The binder covered a mostly helical surface of the late competence development protein ComFB from Methylococcaceae, where exposed aromatic and aliphatic side chains lay among charged and polar ones. All structures and binding effects described here were computed, and none was measured experimentally.

Target sequence: MSNINNYYERLVVDQLWSMAQKSKEPLPQDFIDDVACLALNRLPACYVRSMVDKSSYITDQAYQEMENAVAEAINQAIEQVRLNPRGQRD

Starting minibinder, 89 residues: DNIAYILIKVEKEGKKYYLIVRIEDKNGNLTAAWEPYKSIDEAVEKIKEVLKEYDAYMVRIMLRRAISYLKNLGVSEKEIERYFKDVKV

Computed backbone of the complex, before any changes:
Amino acid sequence: MSNINNYYERLVVDQLWSMAQKSKEPLPQDFIDDVACLALNRLPACYVRSMVDKSSYITDQAYQEMENAVAEAINQAIEQVRLNPRGQRD
Amino acid sequence: DNIAYILIKVEKEGKKYYLIVRIEDKNGNLTAAWEPYKSIDEAVEKIKEVLKEYDAYMVRIMLRRAISYLKNLGVSEKEIERYFKDVKV
């Protein structure tokens, strides 16, 4: 029974969920999945047993730095998907 | 203890404030809200409504998170104290 979580994965999922809520057009699931993978591959691993406990230990500044790193990784991933969409382009 | 993930934050975009709440327990039950508000006052009232469902330990963690994001939006310490003076912890 695993109780291991990736802290960055939860933050990436949250920010993508928020982006989808703000979008006036539905975002395709393939786009969201591609962005998530690319963003996570740009972020270091951060495994924790409890997201709640981690949140209680970490300073507000450190948490903000993690949020900013996730936002940057997502923005870079979106740009990458836009420049290299699925399938080849001439 | 039964909570696997917590997020409570307020973002400003244009003239609107977006309250974002995602709280998942270990069984996968989700409390979620995403609503635009015209003022921080309205968003804070919703935050306080959400907090009523949780015990003091969880309220302290959720408040710390919410307060951090309000400070990032420029809400003063004095206003934060006023907003949350009636929240029991």

In the starting model, the binder's first three strands lay against target R10, D14, W17, Q21 and K22, with strand 1 also reaching M51, V52 and E67. Its second helix ran along the target from V52 to E67. Each trial edited the best design so far, called the parent, and was compared with it.

## Trial 1: Y5F

The verdict on Y5F was poorer predicted binding. Binder Y5, on strand 1, had rested against target R10, D14 and M51, whereas the edited binder could not be placed reliably. Since phenylalanine lacks only the hydroxyl, this partly charged site probably favored a ring bearing a polar group. The edit was dropped.

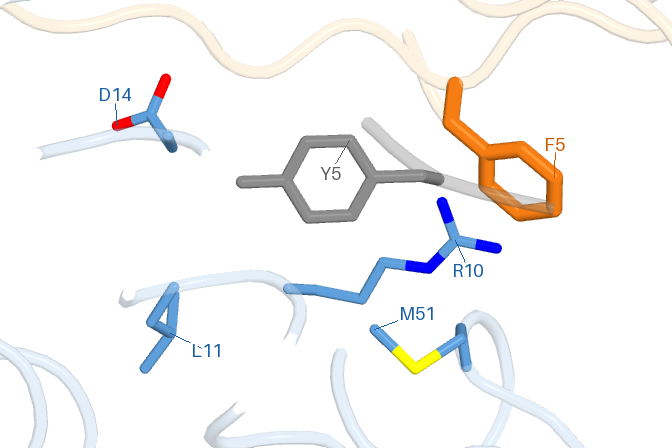
Y5F beside target R10, L11, D14 and M51, with the old side chain in gray, the new one in orange and target residues in blue. Each close-up shows one of several predicted models, with close polar atoms joined by dashes; the text follows the consensus of the predictions, so the two can differ.

## Trial 2: L7H

The sequence containing L7H was predicted to bind more tightly and became the parent. On strand 1, histidine kept leucine's contact with target D14 and added a hydrogen bond to target Y63, which suggested that a polar ring suited these surroundings better than a hydrocarbon. On helix 2, binder Y57 also gained a hydrogen bond to target S56, and binder I61 settled against target S55.

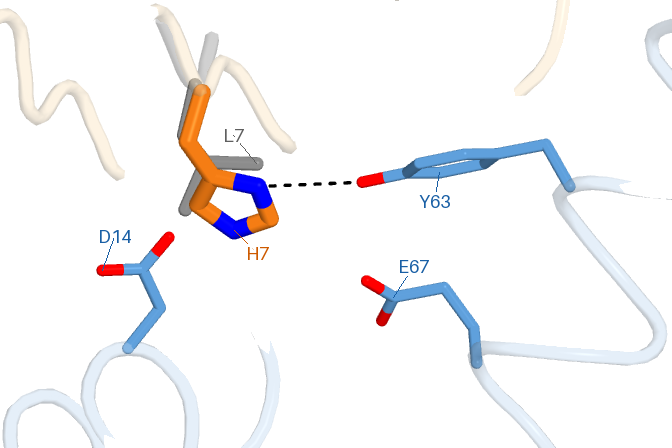
L7H with target D14, Y63 and E67.

## Trial 3: A4I/E13D/R22Y/A33Q

The effect of A4I/E13D/R22Y/A33Q was to lower predicted affinity sharply, and the set was discarded. In the parent, R22 on strand 2 had lain against target W17 and formed a salt bridge with target D14, while binder E13 paired with target K22. Both alanines had only grazed the target. Losing the arginine's charge was a plausible cause, but no dependable complex emerged and the edits were not separated.

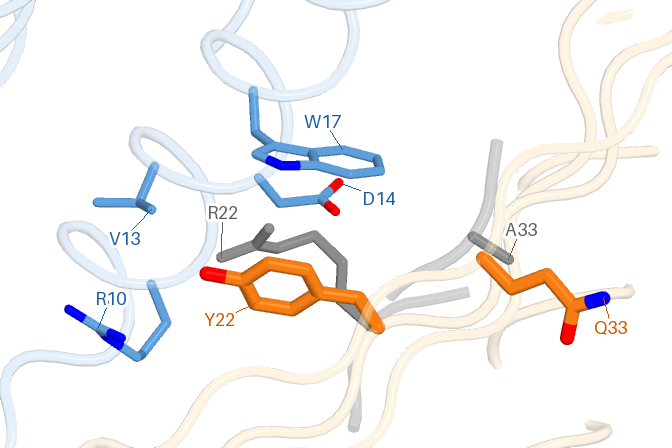
R22Y and A33Q with target R10, V13, D14 and W17.

## Trial 4: Y5W/R64K

For Y5W/R64K, the result was improved predicted binding, and both edits were carried forward. Tryptophan preserved the contacts of binder Y5, which by then included a hydrogen bond to target D14, and extended to target Y7 and L11. On helix 2, K64 still bonded to the backbone of target S56 and I58, but touched target D60 without arginine's salt bridge. Elsewhere, binder Y69 came to rest on target E67, and binder R22 neared the like charge of target R10. The larger ring, still a hydrogen-bond donor, may have helped, though neither edit was tested alone.

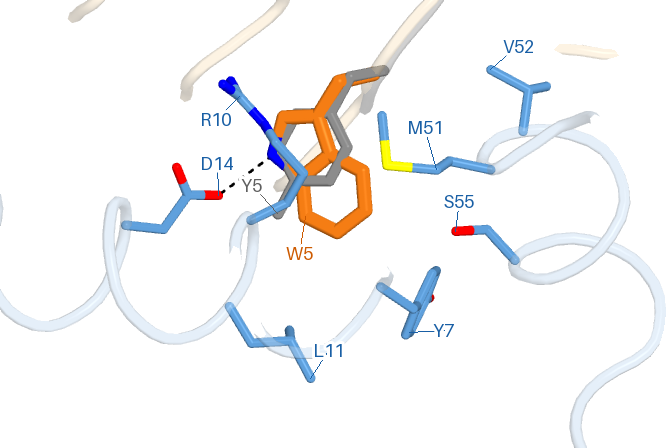
Y5W with target Y7, R10, L11, D14, M51, V52 and S55.

## Trial 5: W34R

With W34R, the binder held the target more tightly in the model, and the edit was kept. Arginine on strand 3 lay against target W17, Q21 and K22, as tryptophan had, while bringing a positive charge close to that lysine. Binder E13 lost its salt bridge to target K22, and binder I61 gained contact with target V52. These mixed changes did not readily explain the improvement.

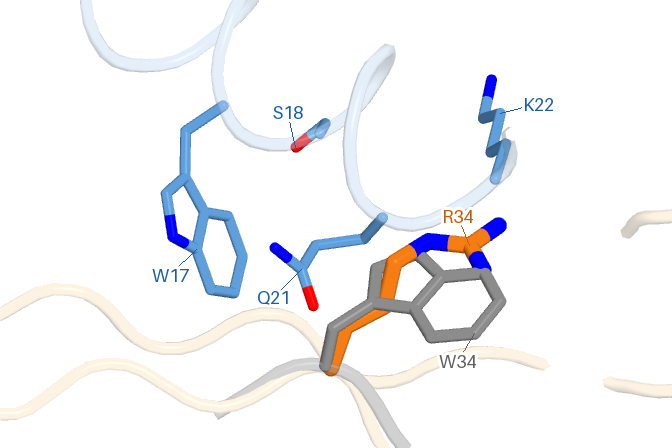
W34R with target W17, S18, Q21 and K22.

## Trial 6: E11R/I20Q/R22K/R65H

Together, E11R/I20Q/R22K/R65H greatly lowered computed affinity, so the parent stood. Binder E11, R22 and R65 had formed salt bridges with target K22, D14 and D60, respectively, while I20 only brushed target W17 and S18. The variant had no well-defined binding position. Reversing a charge beside target K22 and shortening both arginines could each have disturbed the pairing of charges.

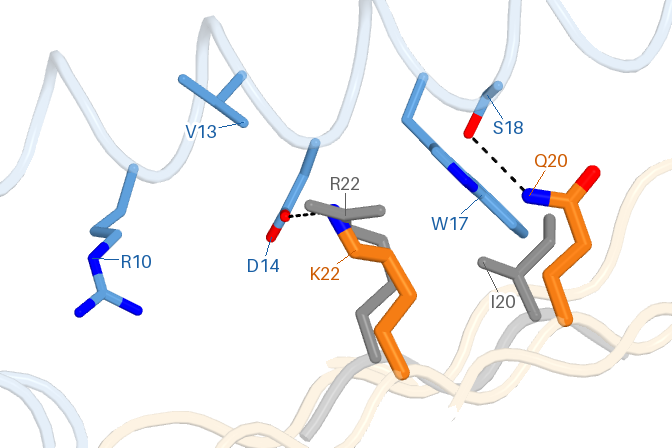
R22K and I20Q with target R10, V13, D14, W17 and S18.

## Trial 7: A4F/W5Y/A33S/N72T

The outcome of A4F/W5Y/A33S/N72T was better predicted binding, and the whole set passed into the parent. Where A4 on strand 1 had scarcely reached target M51 and V52, phenylalanine lay against target N5, R10 and M51. The restored binder Y5 gave up target L11 but kept its hydrogen bond to target D14, to which binder H7 now also bonded. Binder S33 remained marginal, and T72 lost asparagine's hydrogen bond to target Q64. The new ring at position 4 seemed the likeliest benefit, although this trial did not isolate it.

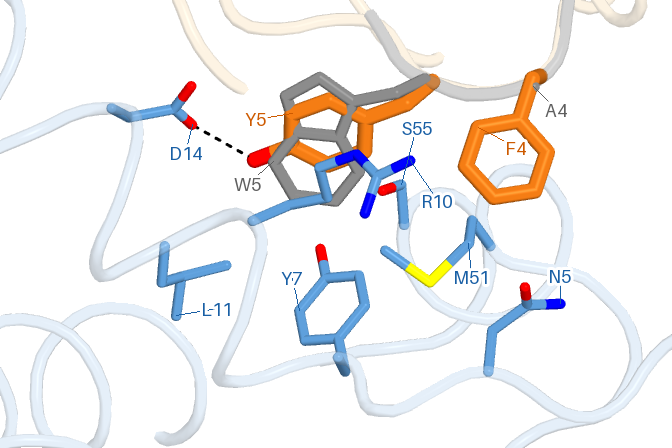
W5Y and A4F with target N5, Y7, R10, L11, D14, M51 and S55.

## Trial 8: I3V/E13Q

The sequence carrying I3V/E13Q was predicted to bind about as tightly as the parent and was not adopted. Before and after, binder position 3, in a loop, only skimmed target V52, and position 13 only skimmed target K22. Such peripheral residues apparently had little to lose from a trimmed side chain or a neutralized charge.

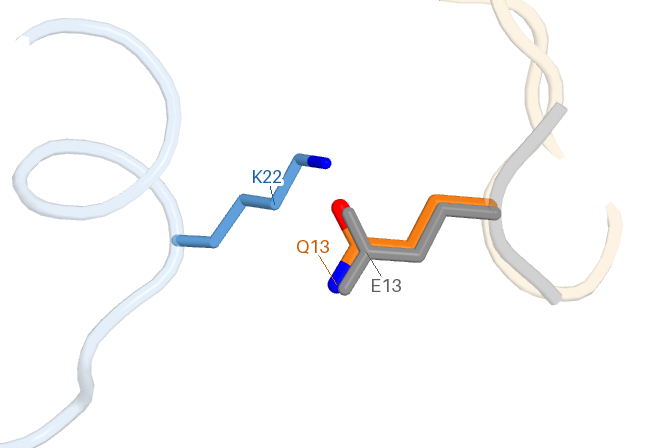
E13Q with target K22.

## Trial 9: F4L

F4L lowered the expected affinity and was rejected. Leucine retained the contact with target M51 but lost those that phenylalanine had made with target N5 and R10. Hydrophobic character alone therefore seemed insufficient. A broad aromatic ring can lie along amide and arginine side chains that a smaller, branched group may not reach.

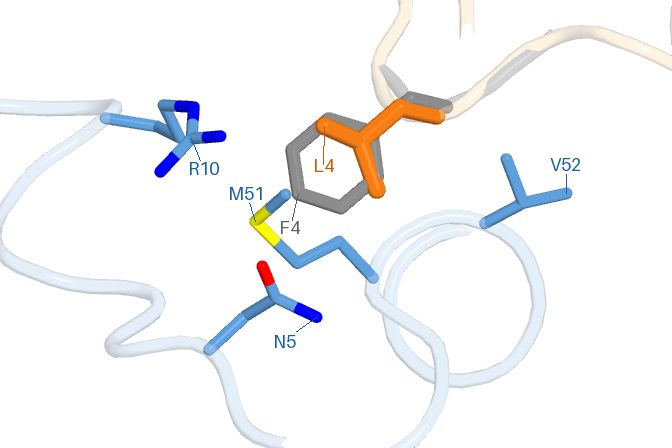
F4L with target N5, R10, M51 and V52.

## Trial 10: F4M/Y5E/A32N/S68N

The verdict on F4M/Y5E/A32N/S68N was far poorer predicted binding, and none of it was kept. No trustworthy complex was obtained. The edits removed the rings that had covered target R10 and M51, put an acid where binder Y5 had bonded to target D14, and enlarged binder A32 against target W17. Binder S68 had hardly met target D60. Lost packing, repulsion and crowding were all possible causes.

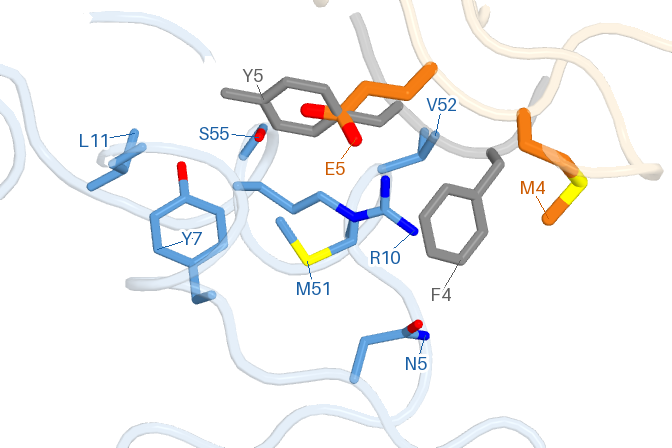
Y5E and F4M with target N5, Y7, R10, L11, M51, V52 and S55.

## Trial 11: F4I/R65Q

The sequence containing F4I/R65Q bound much more loosely in the model and was set aside. Isoleucine made only glancing contact with target R10, M51 and V52. On helix 2, glutamine merely brushed target S55 and Y63, whereas arginine had lain against that tyrosine. Binder H7 gained a hydrogen bond to target Y63, and binder Y69 shifted its packing from target E67 to Y63. Both edited sites had loosened, so either could have contributed.

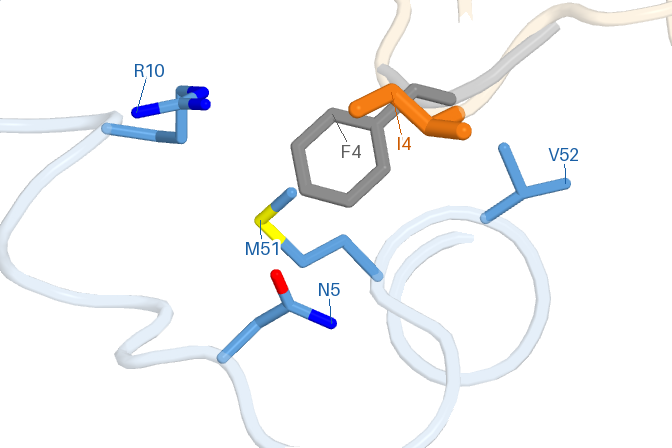
F4I with target N5, R10, M51 and V52.

## Trial 12: M58L

M58L left predicted affinity essentially unchanged, and the parent kept methionine. Both side chains rested on target V52 from helix 2, suggesting that this small hydrophobic contact was served equally well by either nonpolar residue.

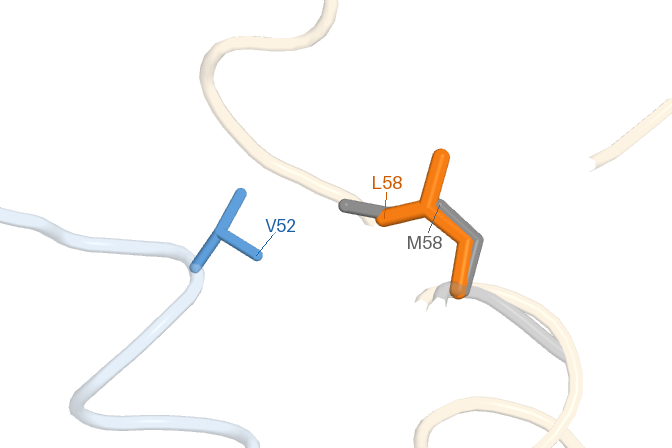
M58L with target V52.

## Trial 13: K52E

For K52E, the result was little change in predicted binding, and the edit was not retained. Neither lysine nor glutamate at this helix 1 position made lasting contact with the target, which probably explained why even a reversed charge was tolerated.

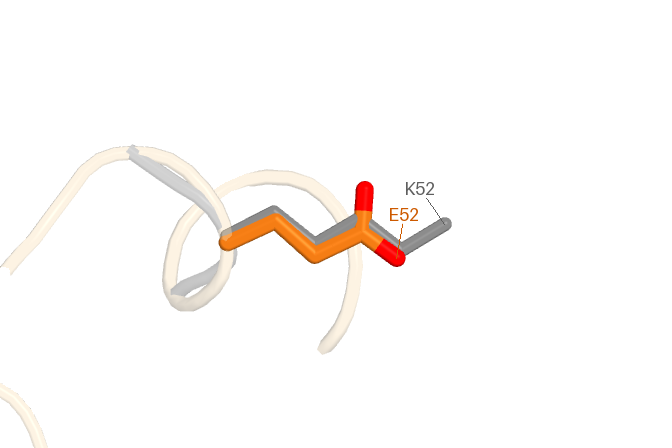
K52E, with no target residue near enough to be drawn.

## Trial 14: R65I

The binder with R65I was predicted to hold the target far more loosely, so arginine stayed. Isoleucine still lay against target Y63, and binder H7 and Y69 even gained hydrogen bonds to that residue, so the contacts did not account for the loss. Arginine's length or its charge near target D60, its partner in an earlier parent, may have mattered.

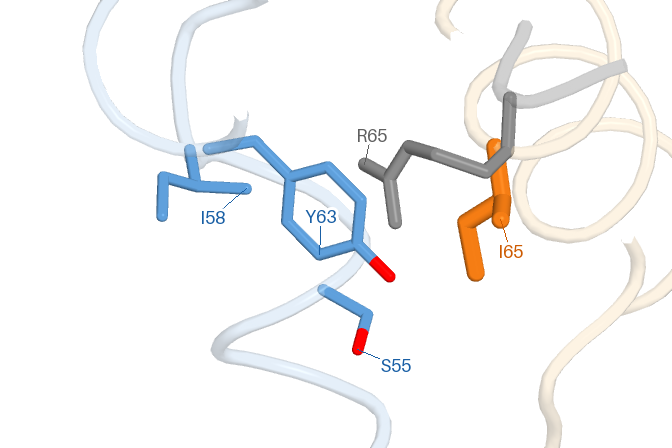
R65I with target S55, I58 and Y63.

## Trial 15: Y57K

Y57K kept computed affinity about level and was not adopted. Tyrosine on helix 2 had contacted target V52 and S56 and hydrogen-bonded to target D53. Lysine kept V52, lost S56 and formed a salt bridge with D53, so one way of engaging the acid apparently substituted for another.

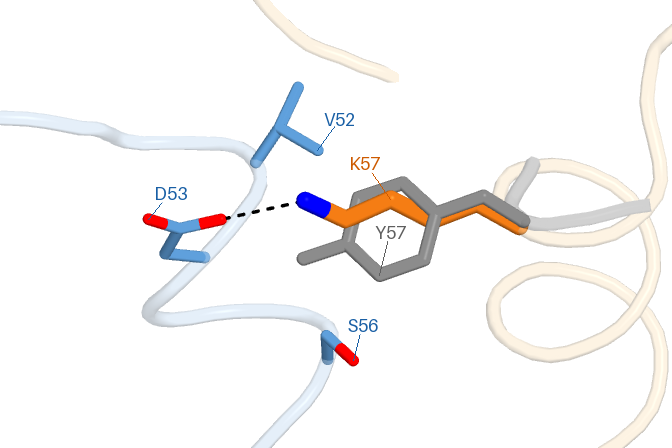
Y57K with target V52, D53 and S56.

## Trial 16: F4I

The outcome of F4I alone was poorer predicted binding, and the parent was retained. Phenylalanine's packing against target N5, R10 and M51 gave way to faint contact with R10, M51 and V52. As with leucine, a branched aliphatic group seemed unable to replace the ring. The loss was smaller than with F4I/R65Q, implying that R65Q had added to that decline.

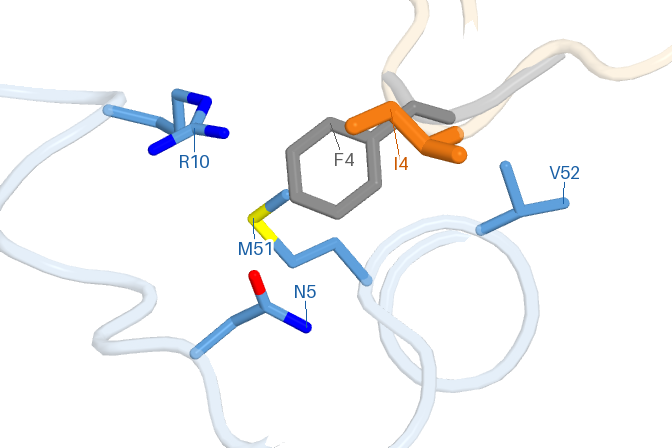
F4I with target N5, R10, M51 and V52.

## Trial 17: F4E/H7F/S33F/Y57K

The sequence containing F4E/H7F/S33F/Y57K was expected to bind more loosely and was discarded. Binder E4 only grazed target N5, M51 and V52, and F7 touched target D14 without histidine's hydrogen bond. Binder F33 stayed at the fringe of target W17, which binder I20 now met more fully, and K57 again paired with target D53. The earlier single edits pointed to removal of the position 4 ring as one likely cause, but the share of each edit remained unknown.

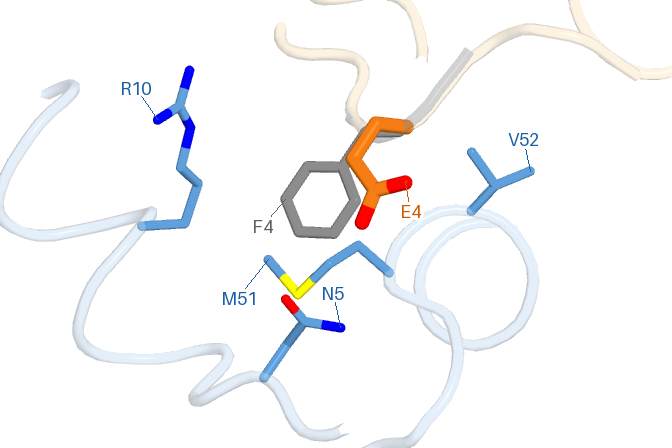
F4E with target N5, R10, M51 and V52.

## The resulting design and the target's preferences

The best design was that of trial 7, which was predicted to bind far better than the start. It carried A4F/L7H/A33S/W34R/R64K/N72T, with position 5 returned to tyrosine.

Final sequence: DNIFYIHIKVEKEGKKYYLIVRIEDKNGNLTASREPYKSIDEAVEKIKEVLKEYDAYMVRIMLKRAISYLKTLGVSEKEIERYFKDVKV

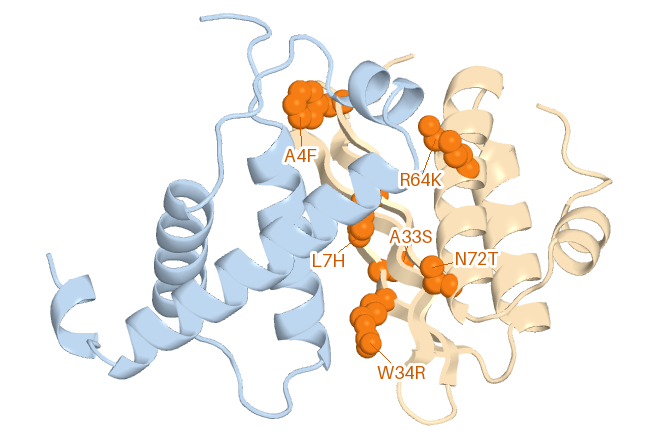
The whole final complex, with the target in pale blue, the binder in pale orange and side chains that differ from the start as orange spheres.

On strand 1, the predictions favored phenylalanine at binder position 4, against target N5, R10 and M51, followed at position 5 by an aromatic hydrogen-bond donor, tyrosine or tryptophan, facing target D14. Histidine was preferred to leucine at position 7, beside the same acid. Around target W17, the favored binder had R22, a small A32 and R34, although only position 34 was tested singly. Salt bridges joined binder K9, R22 and E24 to target E67, D14 and R10, respectively.

On helix 2, the predictions favored arginine at position 65 against target Y63, with K64 bonding to the target backbone and Y69 to target E67. The patch around target V52 and D53 was more permissive, accepting methionine or leucine at binder position 58 and tyrosine or lysine at 57. The models argued against aliphatic replacements for binder F4, removal of the Y5 hydroxyl and shorter, neutral residues at position 65, and, less specifically, against combined edits that disturbed the salt bridges.